Designing a minibinder for a Xanthomonas OmpA-like domain

The target is an OmpA-like domain-containing protein from Xanthomonas.

Target sequence: MQIIRVAAMKRLTLFAAVLLAGPAQSMSLDWRPVYFKQGHPLVGENLEDSMDNASGIQLENLQVNVSIMKKYPNVAYDLMGRANATECSPASCMMLSARRAELVYDYLLEQGIPACQIKTIIAAGTSSPIARPQDDAPPDRSVHLLVTLGKTC

Starting binder sequence: MITLYIKKVPKNEDVSALQLILVDDDGDEVHAELILTRKGIDQILIKEHKRSLRPEEAEVLHKLIKKVNEKVENGEFDFTSFGIHIDLNN

Co-folded model of the target and the binder:
Amino acid sequence: MQIIRVAAMKRLTLFAAVLLAGPAQSMSLDWRPVYFKQGHPLVGENLEDSMDNASGIQLENLQVNVSIMKKYPNVAYDLMGRANATECSPASCMMLSARRAELVYDYLLEQGIPACQIKTIIAAGTSSPIARPQDDAPPDRSVHLLVTLGKTC
Amino acid sequence: MITLYIKKVPKNEDVSALQLILVDDDGDEVHAELILTRKGIDQILIKEHKRSLRPEEAEVLHKLIKKVNEKVENGEFDFTSFGIHIDLNN
């Protein structure tokens, strides 16, 4: 059984380079986020059962997103999953936010979105809260679709 | 079995990245990156893969996240160096 220590032995690429980290702005389009029940998905739970979908609006919004993505196949996206600190510990929140984004990812692939339109799954845990309206259920239990400048199909 | 390759990349005095490759016995790879600040892991980026993580890959990441957060909380993470040693079996 081996857990691999990483020596920095690989590639020389160390770095020169890279001036890139310029301020990549995700474009602020009004894509429809997906909101989740607190602590969901449970292990093995599908997307529809894990969503806070009392009115059916979450699935409807996701289907609108799919239609737009199919209409503009040359646009690429990142998927950002989020969690609220009341539903998990920090490490669990990172994994929960990853599972949320992956359920949406799987749904998009099932609907015919090619994998090359989705560049990165970002699991933000509780680190980048979107909004904290004082009156509302926490909006942090969510997945967002972010336009990215990465290479497309 | 999942083999984990880790490369630490300092970004500045307060931010580092851990670049990860998880490889299964069939040679299938998942590429990820942990973005670390002095408050702990800020984000996980799962790059350019064609499927969701398998349970065994998710378990490796979860263990790694816990160990990395412990190191940052304990002041044991060096944000400026390239070397890293993490033991996932404790």

Every structure and binding outcome here is a computational prediction, and none is measured by experiment.

1. Q: On binder strand 4, the backbone of D42 hydrogen-bonds to target S127. How does D42A compare with the start, the initial working design? A: The calculation disfavors it, and it is dropped. The mutant cannot be reliably placed on the target. Alanine could make the same backbone bond, so that contact does not explain the result.

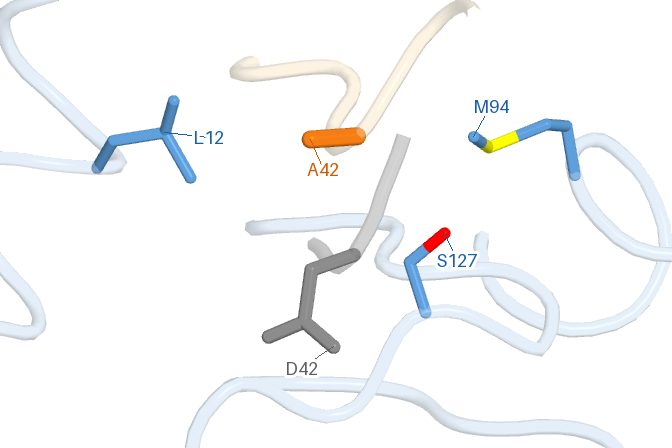
D42A near target L12, M94 and S127, with the old side chain gray, the new one orange and target residues blue. Only one of the repeated predictions is pictured each time, with dashes for its possible hydrogen bonds; a bond that most other predictions lack is treated as absent in the text.

2. Q: Binder I46, also on strand 4, pairs backbones with target I121 and rests against it. What does I46K do? A: It is strongly disfavored, and I46 stays. No dependable binding arrangement is predicted, probably because lysine brings a charge into a hydrophobic contact.

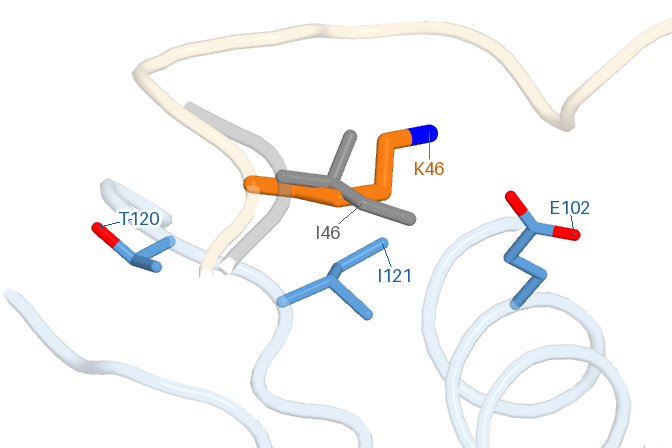
I46K overlaid on the working design's pose, with target E102, T120 and I121.

3. Q: In binder helix 1, I65 touches target A91. How does I65L fare? A: The calculation is indifferent, so I65 remains. Leucine meets target M95 instead, apparently trading one nonpolar contact for a comparable one.

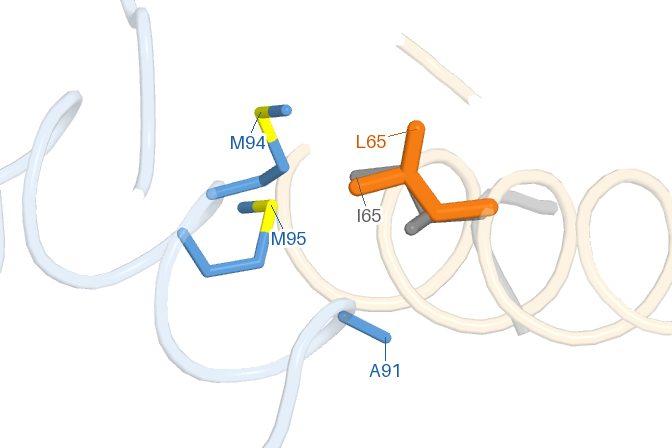
I65L beside target A91, M94 and M95.

4. Q: Binder loop residue H49 hydrogen-bonds through its backbone to target Y105. What follows from H49S? A: This mutant is heavily disfavored and set aside. Its position on the target is uncertain. Small, polar serine may leave the loop too flexible or offer the target too little surface.

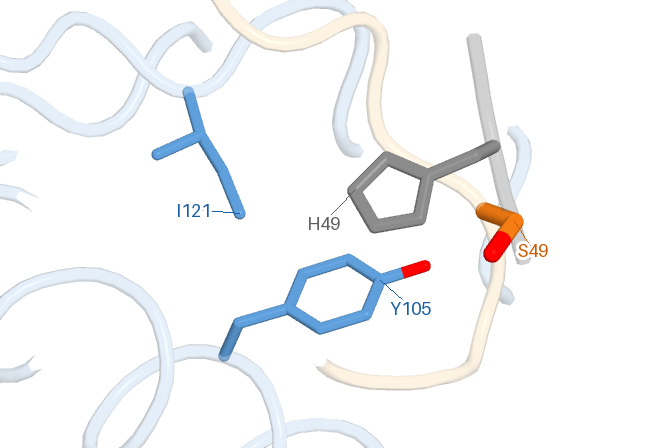
H49S overlaid on the working design's pose, with target Y105 and I121.

5. Q: Binder I44, on strand 4, contacts target M94 and pairs backbones with A123, while binder K66, in helix 1, touches target A91. What happens with I44L/K66E? A: The pair is strongly favored and becomes the working design. L44 keeps the old contacts and also nestles against target A123, while E66 still touches A91. Binder D42 adds a side-chain hydrogen bond to target S127, and binder I65 reaches target M94. Leucine's shape may fit this nonpolar patch better, but neither mutation is tested alone, so neither can take the credit.

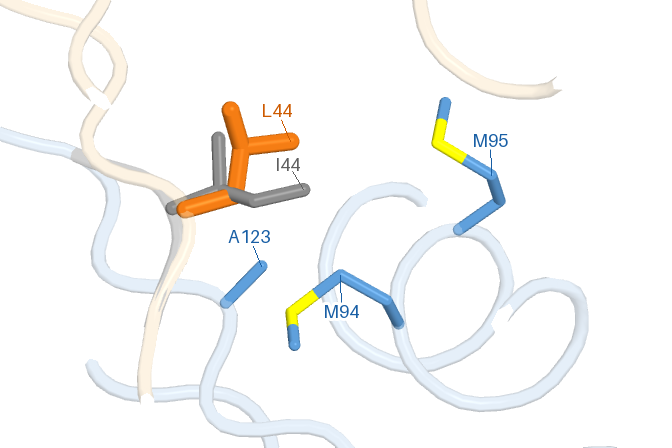
I44L among target M94, M95 and A123.

6. Q: Binder I46 still lies against target I121, their backbones hydrogen-bonded. How is I46T judged? A: It is disfavored by a wide margin and is not kept. Threonine preserves the backbone pairing but loses the packing, and the side-chain bond from binder D42 to target S127 disappears. Together with I46K, this suggests that position 46 needs a substantial hydrophobic side chain.

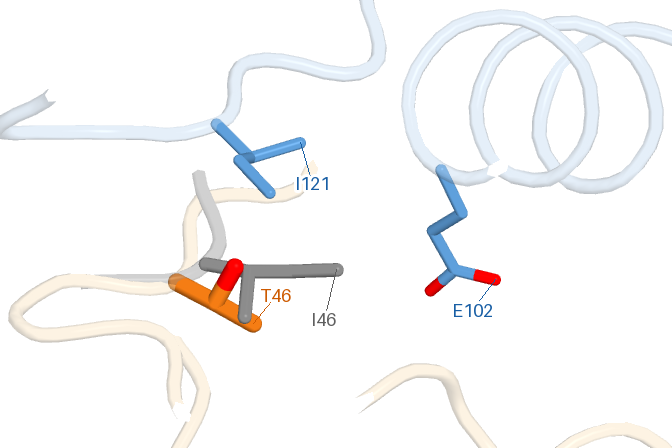
I46T beside target E102 and I121.

7. Q: Q19, on binder strand 2, has no consistent contact with the target. Does Q19Y matter? A: It is neither favored nor disfavored, and Q19 stays. Tyrosine finds no lasting partner either, so the position probably lies outside the interface.

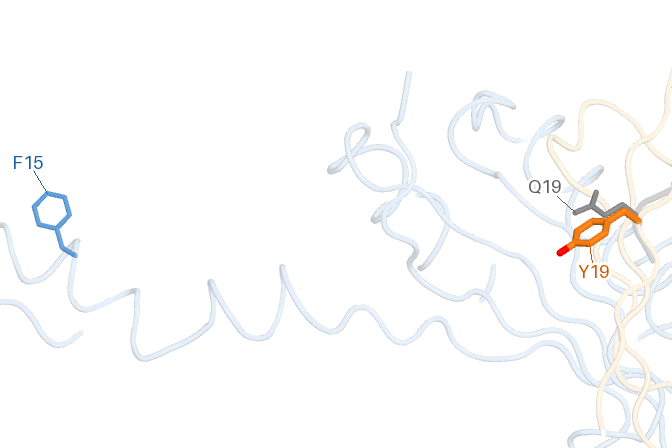
Q19Y shown with target F15.

8. Q: Binder L44 sits against target M94 and A123 and pairs with the A123 backbone. What is the effect of L44Y? A: The calculation strongly disfavors it, leaving L44 in place. No trustworthy complex is predicted. The bulky ring and its hydroxyl may not fit where the two strands meet.

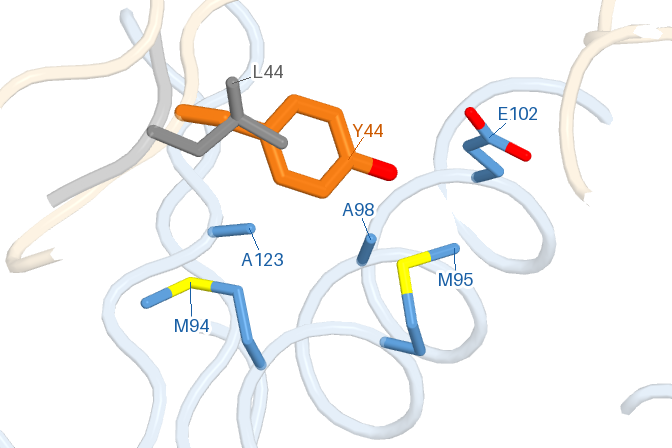
L44Y with target M94, M95, A98, E102 and A123.

9. Q: Binder I41, in the loop before strand 4, leans on target M94. How does I41V compare? A: It is favored and joins the working design. Valine still touches M94, although binder D42 loses its side-chain bond to target S127. The contacts do not explain the gain; perhaps the shorter side chain is easier to accommodate.

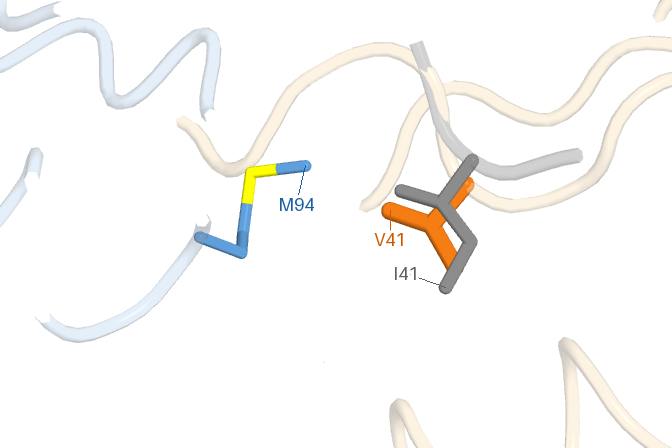
I41V next to target M94.

10. Q: Binder L44 retains its contacts with target M94 and A123. What comes of L44D? A: The mutant is sharply disfavored and discarded. The calculation finds no convincing way to seat it on the target. Burying a carboxylate against methionine and alanine would probably cost it water without supplying a compensating partner.

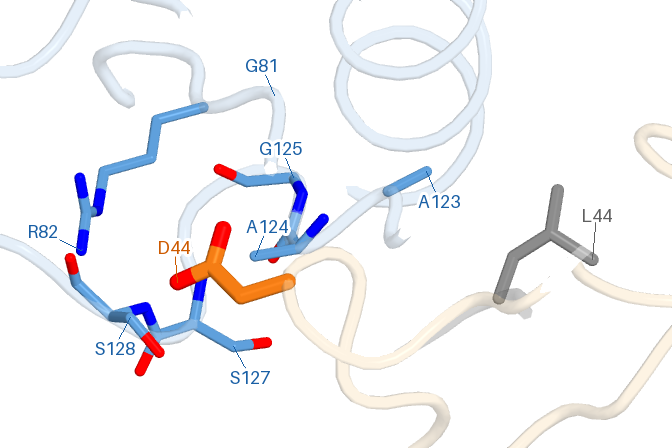
L44D overlaid on the working design's pose, with target residues including R82, A123, A124 and S127.

11. Q: In the working design, binder H49 now touches target E102, Y105 and I121, and its backbone bonds to Y105 and to the K119 backbone. What does H49P do? A: The calculation favors it, and it is carried forward. Proline keeps the bond to Y105 and lies against Y105 and I121. Binder E48 gains a salt bridge to target K119, binder R51 gains a backbone bond to target Y105, and binder D42 recovers its side-chain bond to target S127. Binder V41 and H62 lose their links to target M94 and S92, respectively. Unlike serine, proline may both stiffen the loop in a useful shape and supply nonpolar surface.

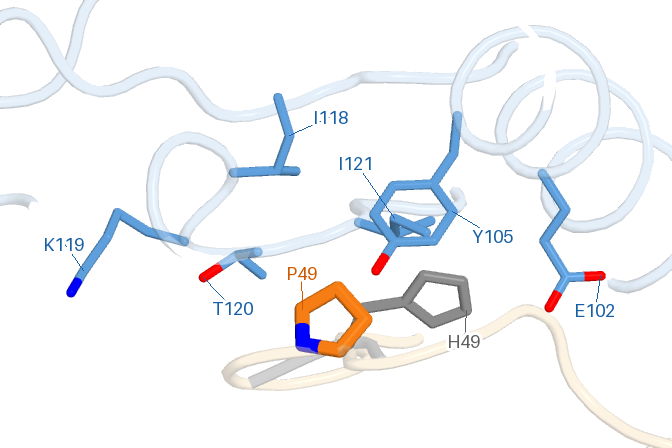
H49P with target E102, Y105 and I118 through I121.

12. Q: Binder loop residue E48 holds target K119 through backbone pairing and a salt bridge. How does E48L fare? A: The result is essentially unchanged, so E48 is retained. Leucine keeps the pairing and lies along K119, while the backbone of binder K50 gains a bond to target Y105. These contacts may offset the salt bridge, or the bridge may contribute little.

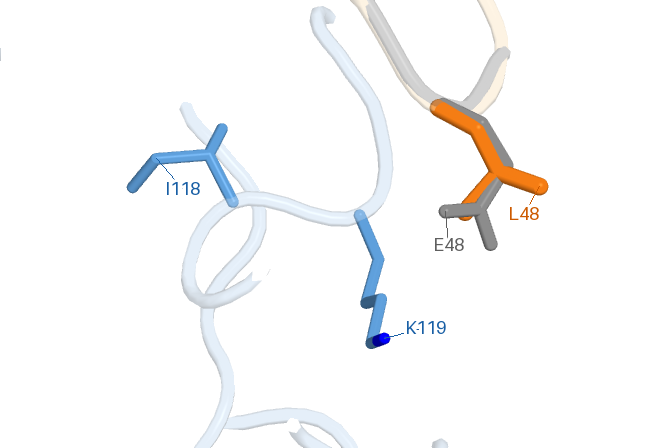
E48L beside target I118 and K119.

13. Q: Binder L45, on strand 4, covers target T120 and I122, while binder loop residue K50 only grazes target Y105, L109 and A115. What happens with L45F/K50F? A: The pair is strongly disfavored, and neither mutation is kept. F45 retains the same partners, F50 presses against target Y105, I118, T120 and I121, and the binder shifts. Binder V41 regains target M94, but binder R51 loses its bond to target Y105 and binder S52 its contact with target E102. The added bulk may push the binder out of place, though the blame cannot be assigned to either ring.

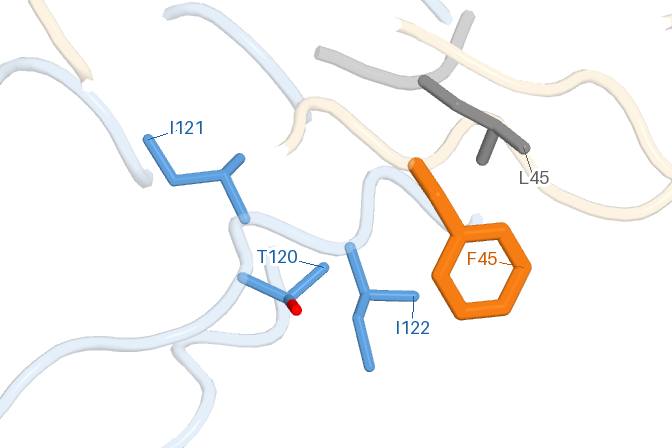
L45F with target T120, I121 and I122.

14. Q: Binder D42 bonds to target S127 through backbone and side chain, and binder H62, in helix 1, touches target A91 and M95. How is D42V/H62F judged? A: The calculation shows no real preference, and the working design stands. V42 rests on S127 without the hydrogen bonds, while F62 contacts target A91, S92 and M95. Both mutations may be neutral, or, given the D42A result, a gain at 62 may mask a loss at 42.

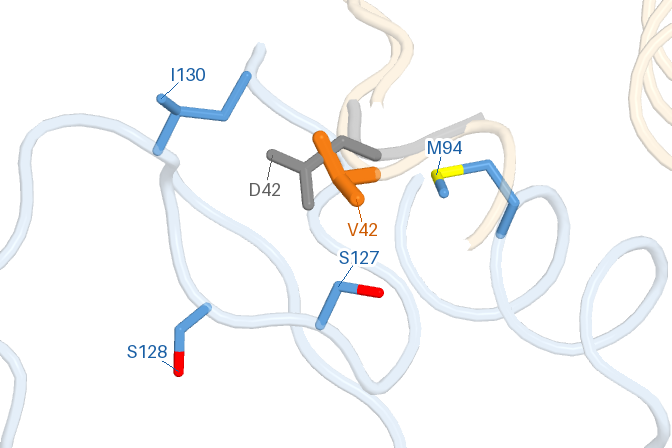
D42V near target M94, S127, S128 and I130.

15. Q: Binder loop residue S52 touches target E102 and hydrogen-bonds to D106. What does S52L change? A: It comes out about even and is not adopted. Leucine spreads across target E102, Y105 and D106. Binder V41 regains target M94, while binder R51 loses its bond to target Y105. Broader packing seems to balance the lost hydrogen bonds.

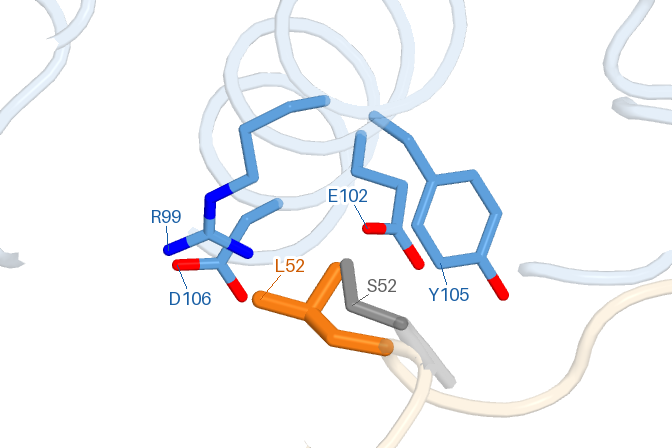
S52L among target R99, E102, Y105 and D106.

16. Q: Binder loop residue L53 lies against target E102 and bonds to it through the backbone. What is the effect of L53A? A: It is neither favored nor disfavored, so L53 stays. Alanine loses the packing but keeps the bond, and binder S52 gains a hydrogen bond to the E102 backbone. Position 53 probably contributes mainly through its main chain.

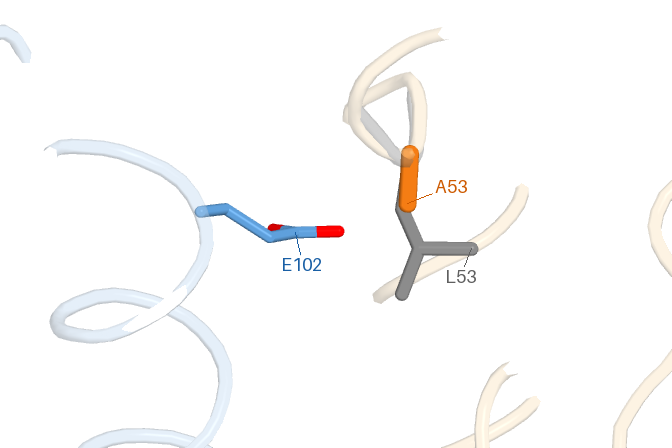
L53A beside target E102.

The best design overall is I41V/I44L/H49P/K66E, from mutant 11, which the calculation strongly favors over the start and models with a confident interface.

Final binder sequence: MITLYIKKVPKNEDVSALQLILVDDDGDEVHAELILTRKGVDQLLIKEPKRSLRPEEAEVLHKLIEKVNEKVENGEFDFTSFGIHIDLNN

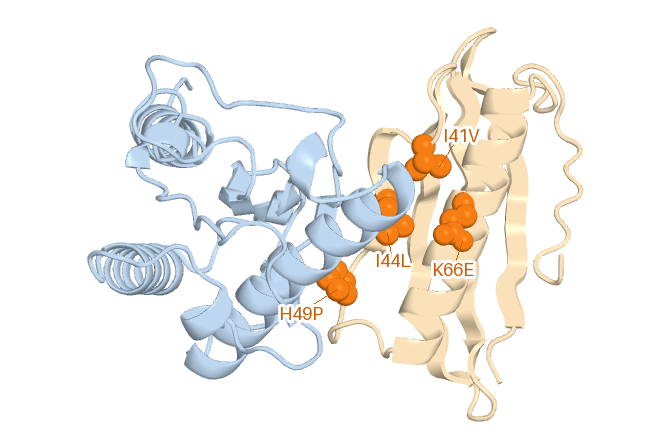
The whole final complex, with the target pale blue, the binder pale orange and side chains that differ from the start as orange spheres.

Against this target, the predictions favor a binder whose strand 4 pairs with the target backbone at I121 and A123 and backs that pairing with aliphatic side chains: leucine at binder positions 44 and 45, and isoleucine at 46. On either side of the strand they prefer valine at 41 and proline at 49, the latter against target Y105 and I121. Binder L61, H62 and I65 cover the nonpolar target patch of A91, M94 and M95, while binder D42 and the loop from 48 to 53 supply polar contacts.

Binder positions 19, 48, 52, 53 and 65 tolerate the replacements tried. The predictions argue against aspartate or tyrosine at 44, lysine or threonine at 46, alanine at 42, serine at 49, and phenylalanine at 45 and 50 together.